Interviewer: Which surface of the target does the binder cover?

Designer: A patch of strands and loops on a DUF3560 domain-containing protein from an unclassified Deinococcus, where tryptophans and a tyrosine lie among arginines. All structures and binding effects here come from computation rather than measurement.

Interviewer: The target reads: NMRKAVEEDKLADYWRGRALGAERRARQKSDPGVVRRRIGRLQEQLRVHERTLAQAPDNRYAQRWHEHLTLRIAFEEGRLASLNPEPFAPLTAYQKGDVVVHKRYGKCQVISVGRVNLKIRQLEGPTRGWEWAAPPHEVKPWTEPQPQPE

The starting minibinder, which receives every substitution, reads: SKAKKVARVLRTAARVIKAAADDGVSKSVLKDLAKIYQKLIKKLAESEDFDVDEGRQDFNKQMKKLAKKHPSLSNEDVHDMMAPVLAALEAD

What does p.Arg56Asp+p.His79Phe do to affinity?

Designer: It lowers predicted affinity sharply, leaving no reliable pose. Binder Arg56, in helix 3, lay against target Arg128 despite their like charges. His79, in helix 4, touched target Tyr105, Thr127, Trp130 and Trp132 and hydrogen-bonded to Gln122. Phenylalanine cannot make that bond, though either substitution could be responsible.

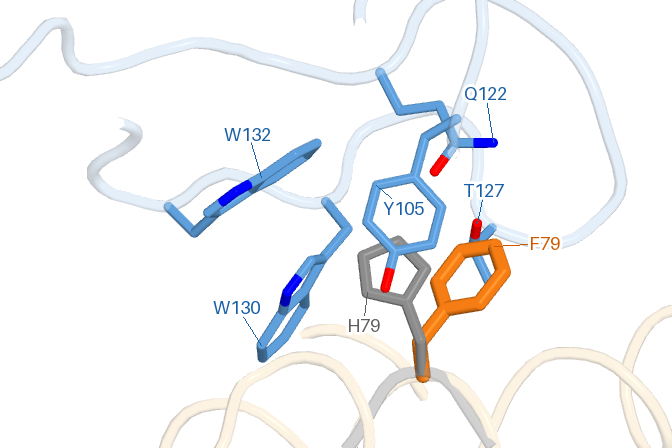
Position 79 in p.His79Phe near target Tyr105, Gln122 and Trp130, with the old side chain gray, the new orange and the target blue. Here and below, any dashes link polar atoms that lie close in one sampled model; a bond that most other predictions lack is treated as absent in the text.

Interviewer: Does binding survive p.Gln57Lys+p.Glu76Asp intact?

Designer: Yes, predicted binding improves, making this the incumbent, our best so far. In helix 4, Glu76 only rested against target Arg104; the shorter aspartate adds a salt bridge to it and a hydrogen bond to Tyr105. That is the likelier cause, since position 57 makes no lasting contact either way.

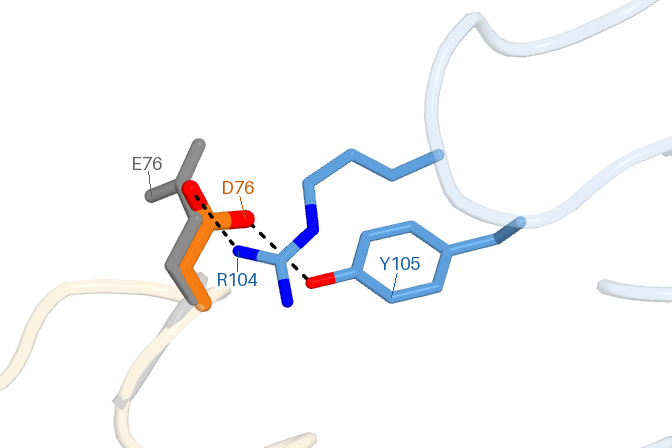
The p.Glu76Asp substitution beside target Arg104 and Tyr105.

Interviewer: Should I expect p.Asp23Lys+p.Arg56Trp to boost binding?

Designer: No, expect a decline. Tryptophan still leans on target Arg128 but loses the hydrogen bond Arg56 makes to the Pro126 backbone in the incumbent. In helix 1, Lys23 forfeits aspartate's salt bridge to target Arg24. Either loss could matter.

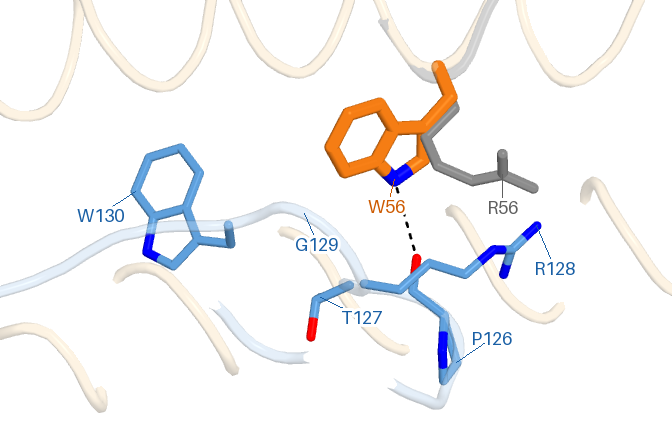
The p.Arg56Trp substitution near target Pro126 and Arg128.

Interviewer: What does p.Met82His+p.Ala83Leu do to affinity?

Designer: Predicted affinity plunges, and no pose is dependable. In helix 4, Met82 nestled against target Thr127 and Trp130, while Ala83 grazed Pro126 and Thr127. A rigid polar ring may fit poorly, or leucine may crowd the loop.

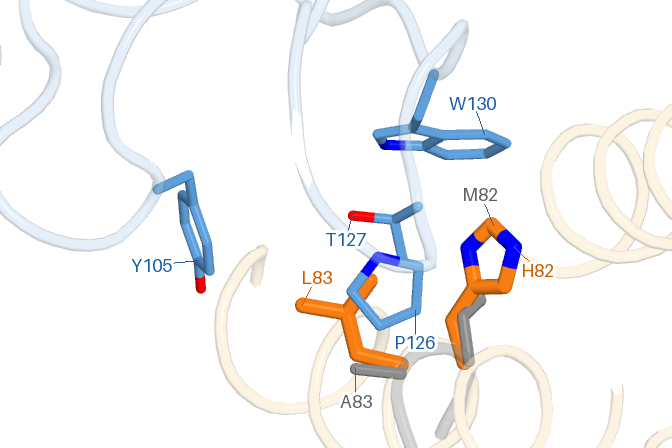
The p.Met82His+p.Ala83Leu substitutions near target Pro126, Thr127 and Trp130.

Interviewer: Does binding survive p.Asn60Gln intact?

Designer: Yes, it improves in the prediction, giving a new incumbent. Asn60, in helix 3, simply touched target Trp130. Glutamine keeps that contact and hydrogen-bonds to the backbone of Arg128 and Trp130, presumably because the extra methylene extends its reach.

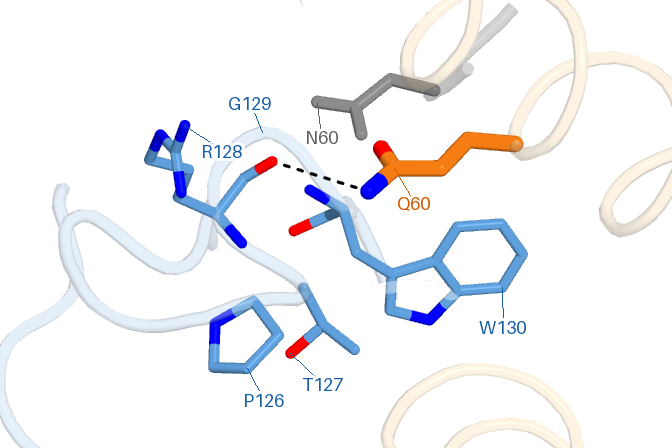
The p.Asn60Gln substitution beside target Arg128 and Trp130.

Interviewer: Should I expect a boost from p.Arg15Lys?

Designer: No, expect no real change, and the incumbent stays. Arg15, in helix 1, formed a salt bridge with target Asp13, whereas lysine finds no regular partner. That bridge seems dispensable.

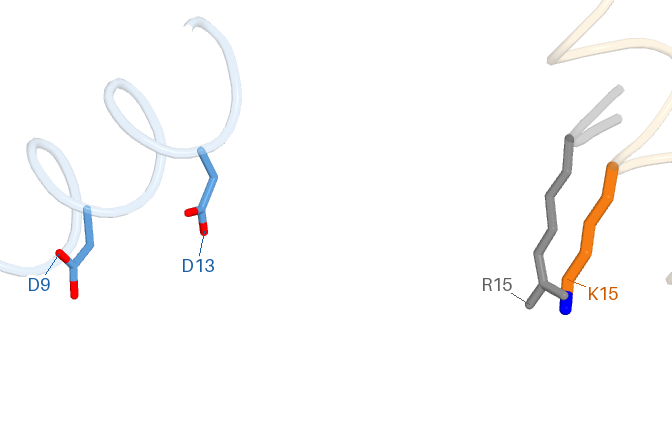
The p.Arg15Lys substitution near target Asp9 and Asp13.

Interviewer: What does p.Val78Leu+p.His79Gln do to affinity?

Designer: It raises predicted affinity, and both are carried forward. Leucine, like valine, sits against target Trp130. Gln79 gives up histidine's tryptophan contacts, keeps Tyr105 and the Gln122 bond, and adds a hydrogen bond to Thr127. As the binder repositions, its Lys64 bonds to the target's Glu131 backbone and its Gln60 loses the Trp130 bond. Fuller packing and better polar pairing may both contribute.

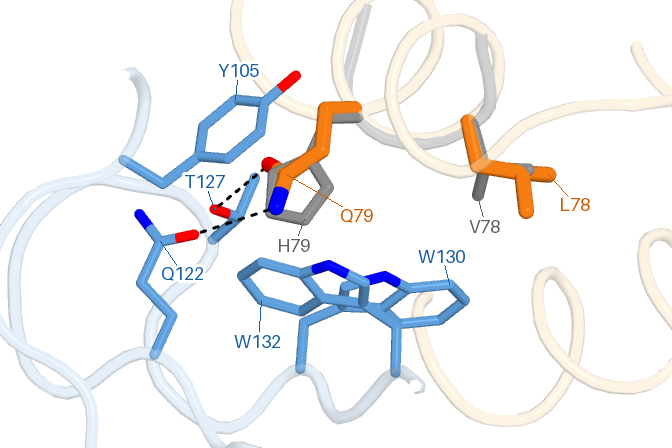
The p.Val78Leu+p.His79Gln substitutions near target Gln122, Thr127 and Trp130.

Interviewer: Does binding survive p.Asp22Gln+p.Gln38Tyr intact?

Designer: Yes, predicted binding holds level, so the incumbent remains. The pose moves, but neither position, in helices 1 and 2, consistently touches the target before or after.

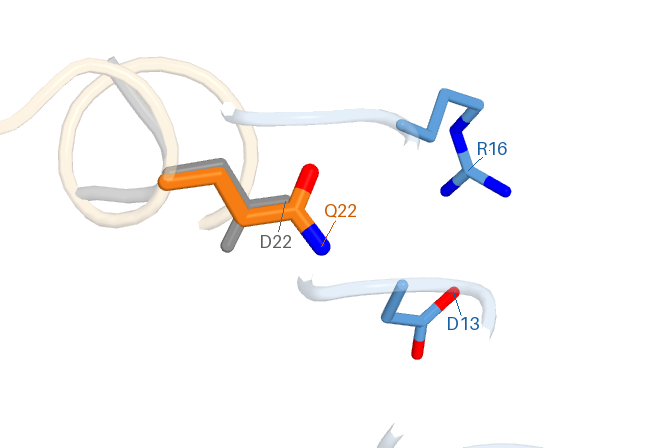
The p.Asp22Gln substitution with target Asp13 and Arg16.

Interviewer: Should I expect p.Leu10Phe+p.Ala87Pro to boost binding?

Designer: No, expect a steep decline. Phe10 loses leucine's contact with target Ala5. Pro87 touches target Pro126 as alanine did, but the pose shifts and binder Gln60 loses a bond to the Thr127 backbone. Proline may distort helix 4, or phenylalanine may disturb helix 1.

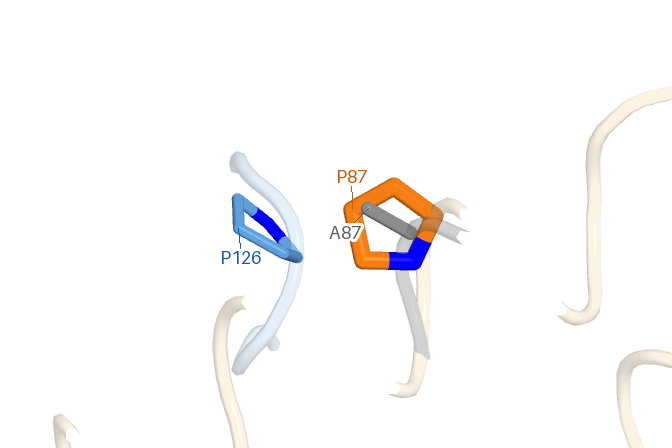
The p.Ala87Pro substitution beside target Pro126.

Interviewer: What does p.Lys64Asp+p.Gln79Leu do to affinity?

Designer: It lowers predicted affinity. Asp64 still touches target Trp130 but drops the Glu131 backbone bond. Leu79 adds contact with Trp130 yet cannot bond to Gln122 or Thr127. In the altered pose, extra nonpolar contact apparently fails to repay the combined polar losses.

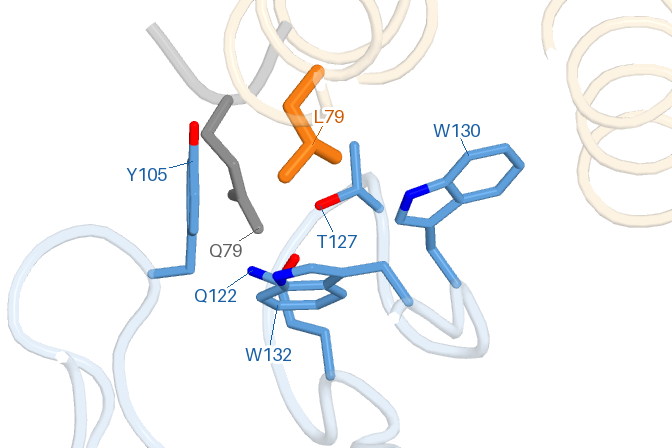
The p.Gln79Leu substitution near target Gln122, Thr127 and Trp130.

Interviewer: Does binding survive p.Ala21Asp+p.Asn75Tyr intact?

Designer: No, predicted binding weakens drastically, with no credible pose. Asn75, in helix 4, hydrogen-bonded to target Trp130 and lay against Trp132, where tyrosine may be too bulky. Ala21 had no steady target contact, but aspartate could unsettle helix 1.

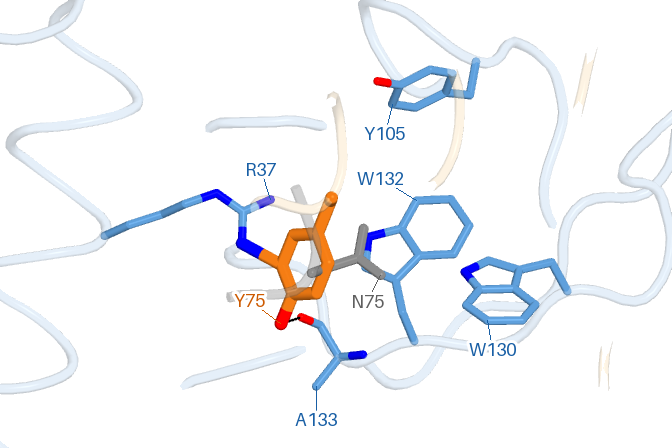
The p.Asn75Tyr substitution near target Trp130 and Trp132.

Interviewer: Should I expect a boost from p.Met82Val?

Designer: No, expect a large decline, with no trustworthy pose. Methionine's long, flexible chain reached target Thr127 and Trp130. Short, branched valine probably cannot fill that space, and here no second substitution shares the blame.

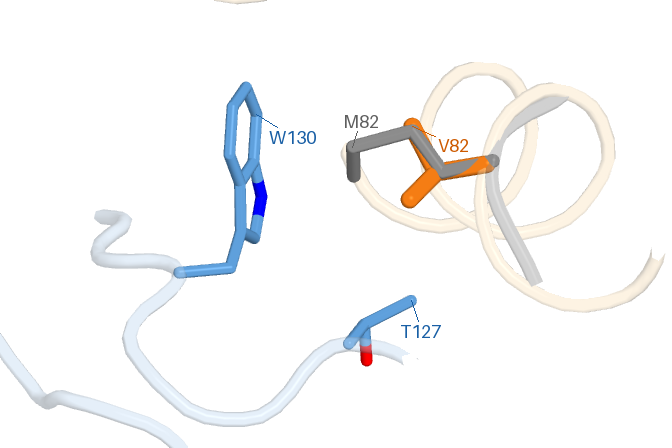
The p.Met82Val substitution near target Thr127 and Trp130.

Interviewer: What does p.Gln79Glu do to affinity?

Designer: Predicted affinity falls heavily, and the pose becomes uncertain. Glutamate has nearly the same shape but lacks a hydrogen-bond donor for target Gln122 or Thr127. It would also put a charge in a sheltered spot beside Tyr105, which is probably costly.

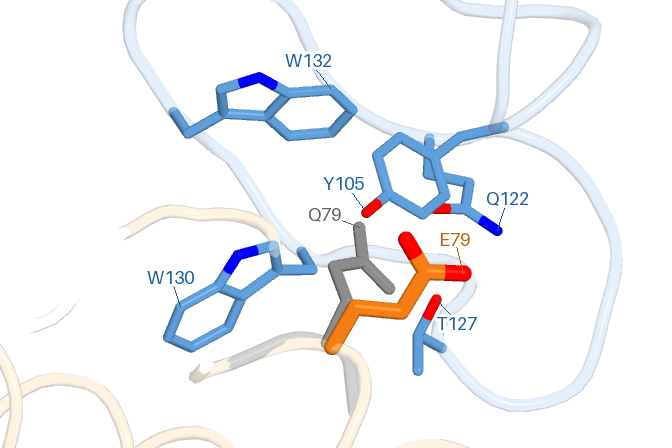
The p.Gln79Glu substitution near target Tyr105, Gln122 and Thr127.

Interviewer: Does binding survive p.Asp23Asn+p.Arg56Lys intact?

Designer: No, it is predicted to weaken. Lys56 bonds to the target's Pro126 backbone but stays near the like-charged Arg128 without arginine's packing against it. The pose shifts, costing binder Gln60 its Thr127 bond. Asn23, unlike aspartate, brushes target Trp15 and Ala19, and binder Ala19 meets that tryptophan, apparently without compensating.

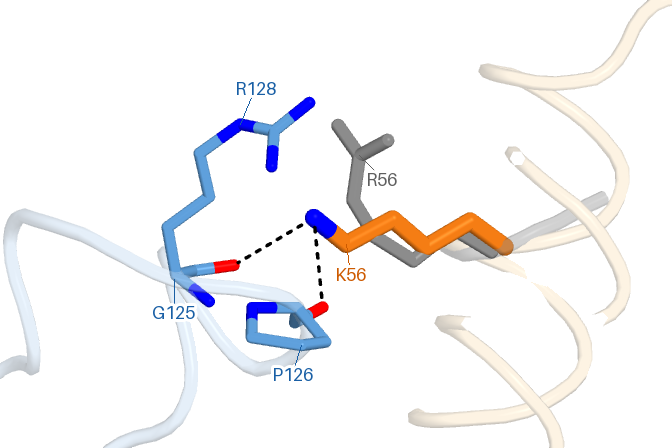
The p.Arg56Lys substitution near target Pro126 and Arg128.

Interviewer: Should I expect p.Ala45Leu+p.Asp76Asn to boost binding?

Designer: No, expect little change, so neither is kept. Position 45 stays out of contact. Despite a shifted pose, Asn76 retains the bond to target Tyr105 and swaps the Arg104 salt bridge for a hydrogen bond. Short length and hydrogen bonding may count for more than charge here.

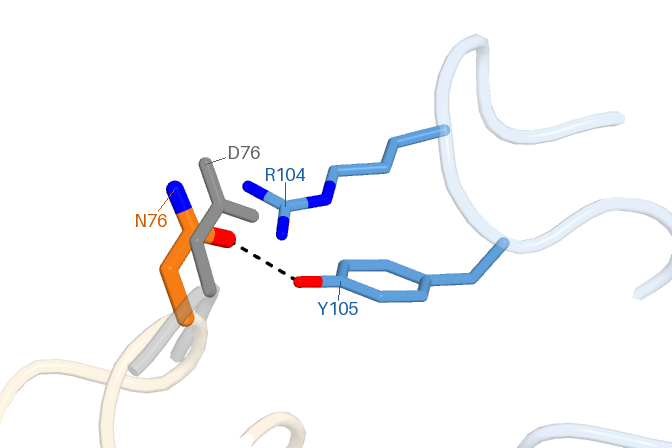
The p.Asp76Asn substitution beside target Arg104 and Tyr105.

Interviewer: What does p.Ile17Ser+p.Asp23Leu do to affinity?

Designer: Nothing meaningful; predicted affinity holds steady and the incumbent stands. The pose moves, but these helix 1 positions lack persistent target contacts in both designs.

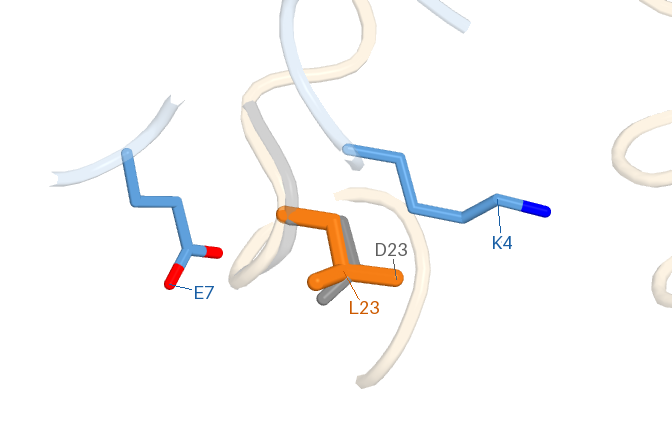
The p.Asp23Leu substitution with target Lys4 and Glu7.

Interviewer: Does binding survive p.Asp23Glu+p.Gln60Leu intact?

Designer: Yes, about intact in the prediction, without displacing the incumbent. Leu60 only skims target Arg128 and Trp130, losing glutamine's bonds to the Thr127 and Arg128 backbone. In the shifted pose, however, Glu23 gains a salt bridge to target Arg24, and binder Arg56 bonds to the Arg128 backbone. Those gains may offset the loss.

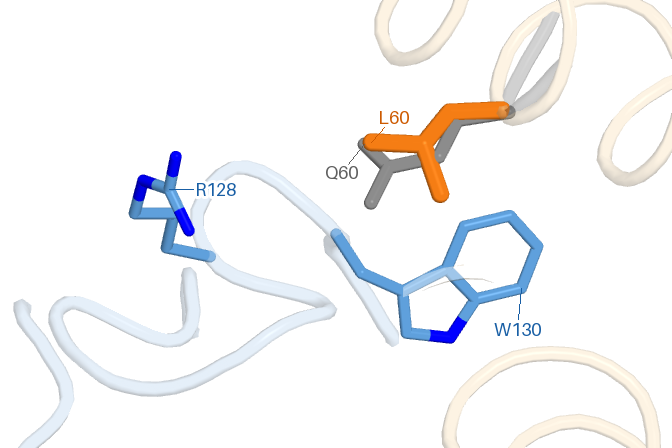
The p.Gln60Leu substitution near target Arg128 and Trp130.

Interviewer: Which design comes out best?

Designer: The one carrying p.Gln57Lys+p.Asn60Gln+p.Glu76Asp+p.Val78Leu+p.His79Gln. It is predicted to bind far better than the starting design, with a confidently modelled interface.

Its sequence is: SKAKKVARVLRTAARVIKAAADDGVSKSVLKDLAKIYQKLIKKLAESEDFDVDEGRKDFQKQMKKLAKKHPSLSNDDLQDMMAPVLAALEAD

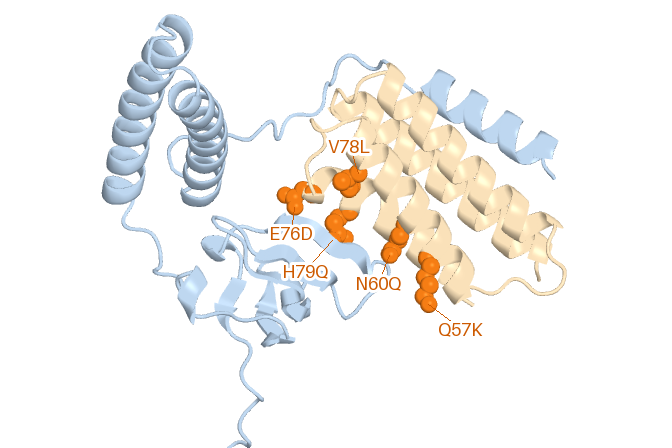
The final complex, with the target pale blue, the binder pale orange and the side chains that differ from the start as orange spheres.

Interviewer: So what does this target want from a binder?

Designer: The predictions favor helices 3 and 4 closing around target Trp130, with binder Met63, Lys64, Leu78 and Met82 against it. Position 82 appears to need a long, flexible, nonpolar chain. Binder Leu86 and Ala87 cover target Pro126, while Arg56 and Glu90 meet Arg128.

Around that packing, they favor well-sized polar groups: neutral glutamine at 79 for target Gln122 and Thr127, glutamine at 60 for the loop backbone, aspartate or asparagine at 76 for Arg104 and Tyr105, and asparagine at 75 for Trp130.

They argue most clearly against valine at 82 and glutamate at 79. On evidence from paired substitutions only, they also discourage replacing Arg56, purely nonpolar residues at 79, aspartate at 64, histidine at 82, bulk at 10, 75 or 83, and proline at 87.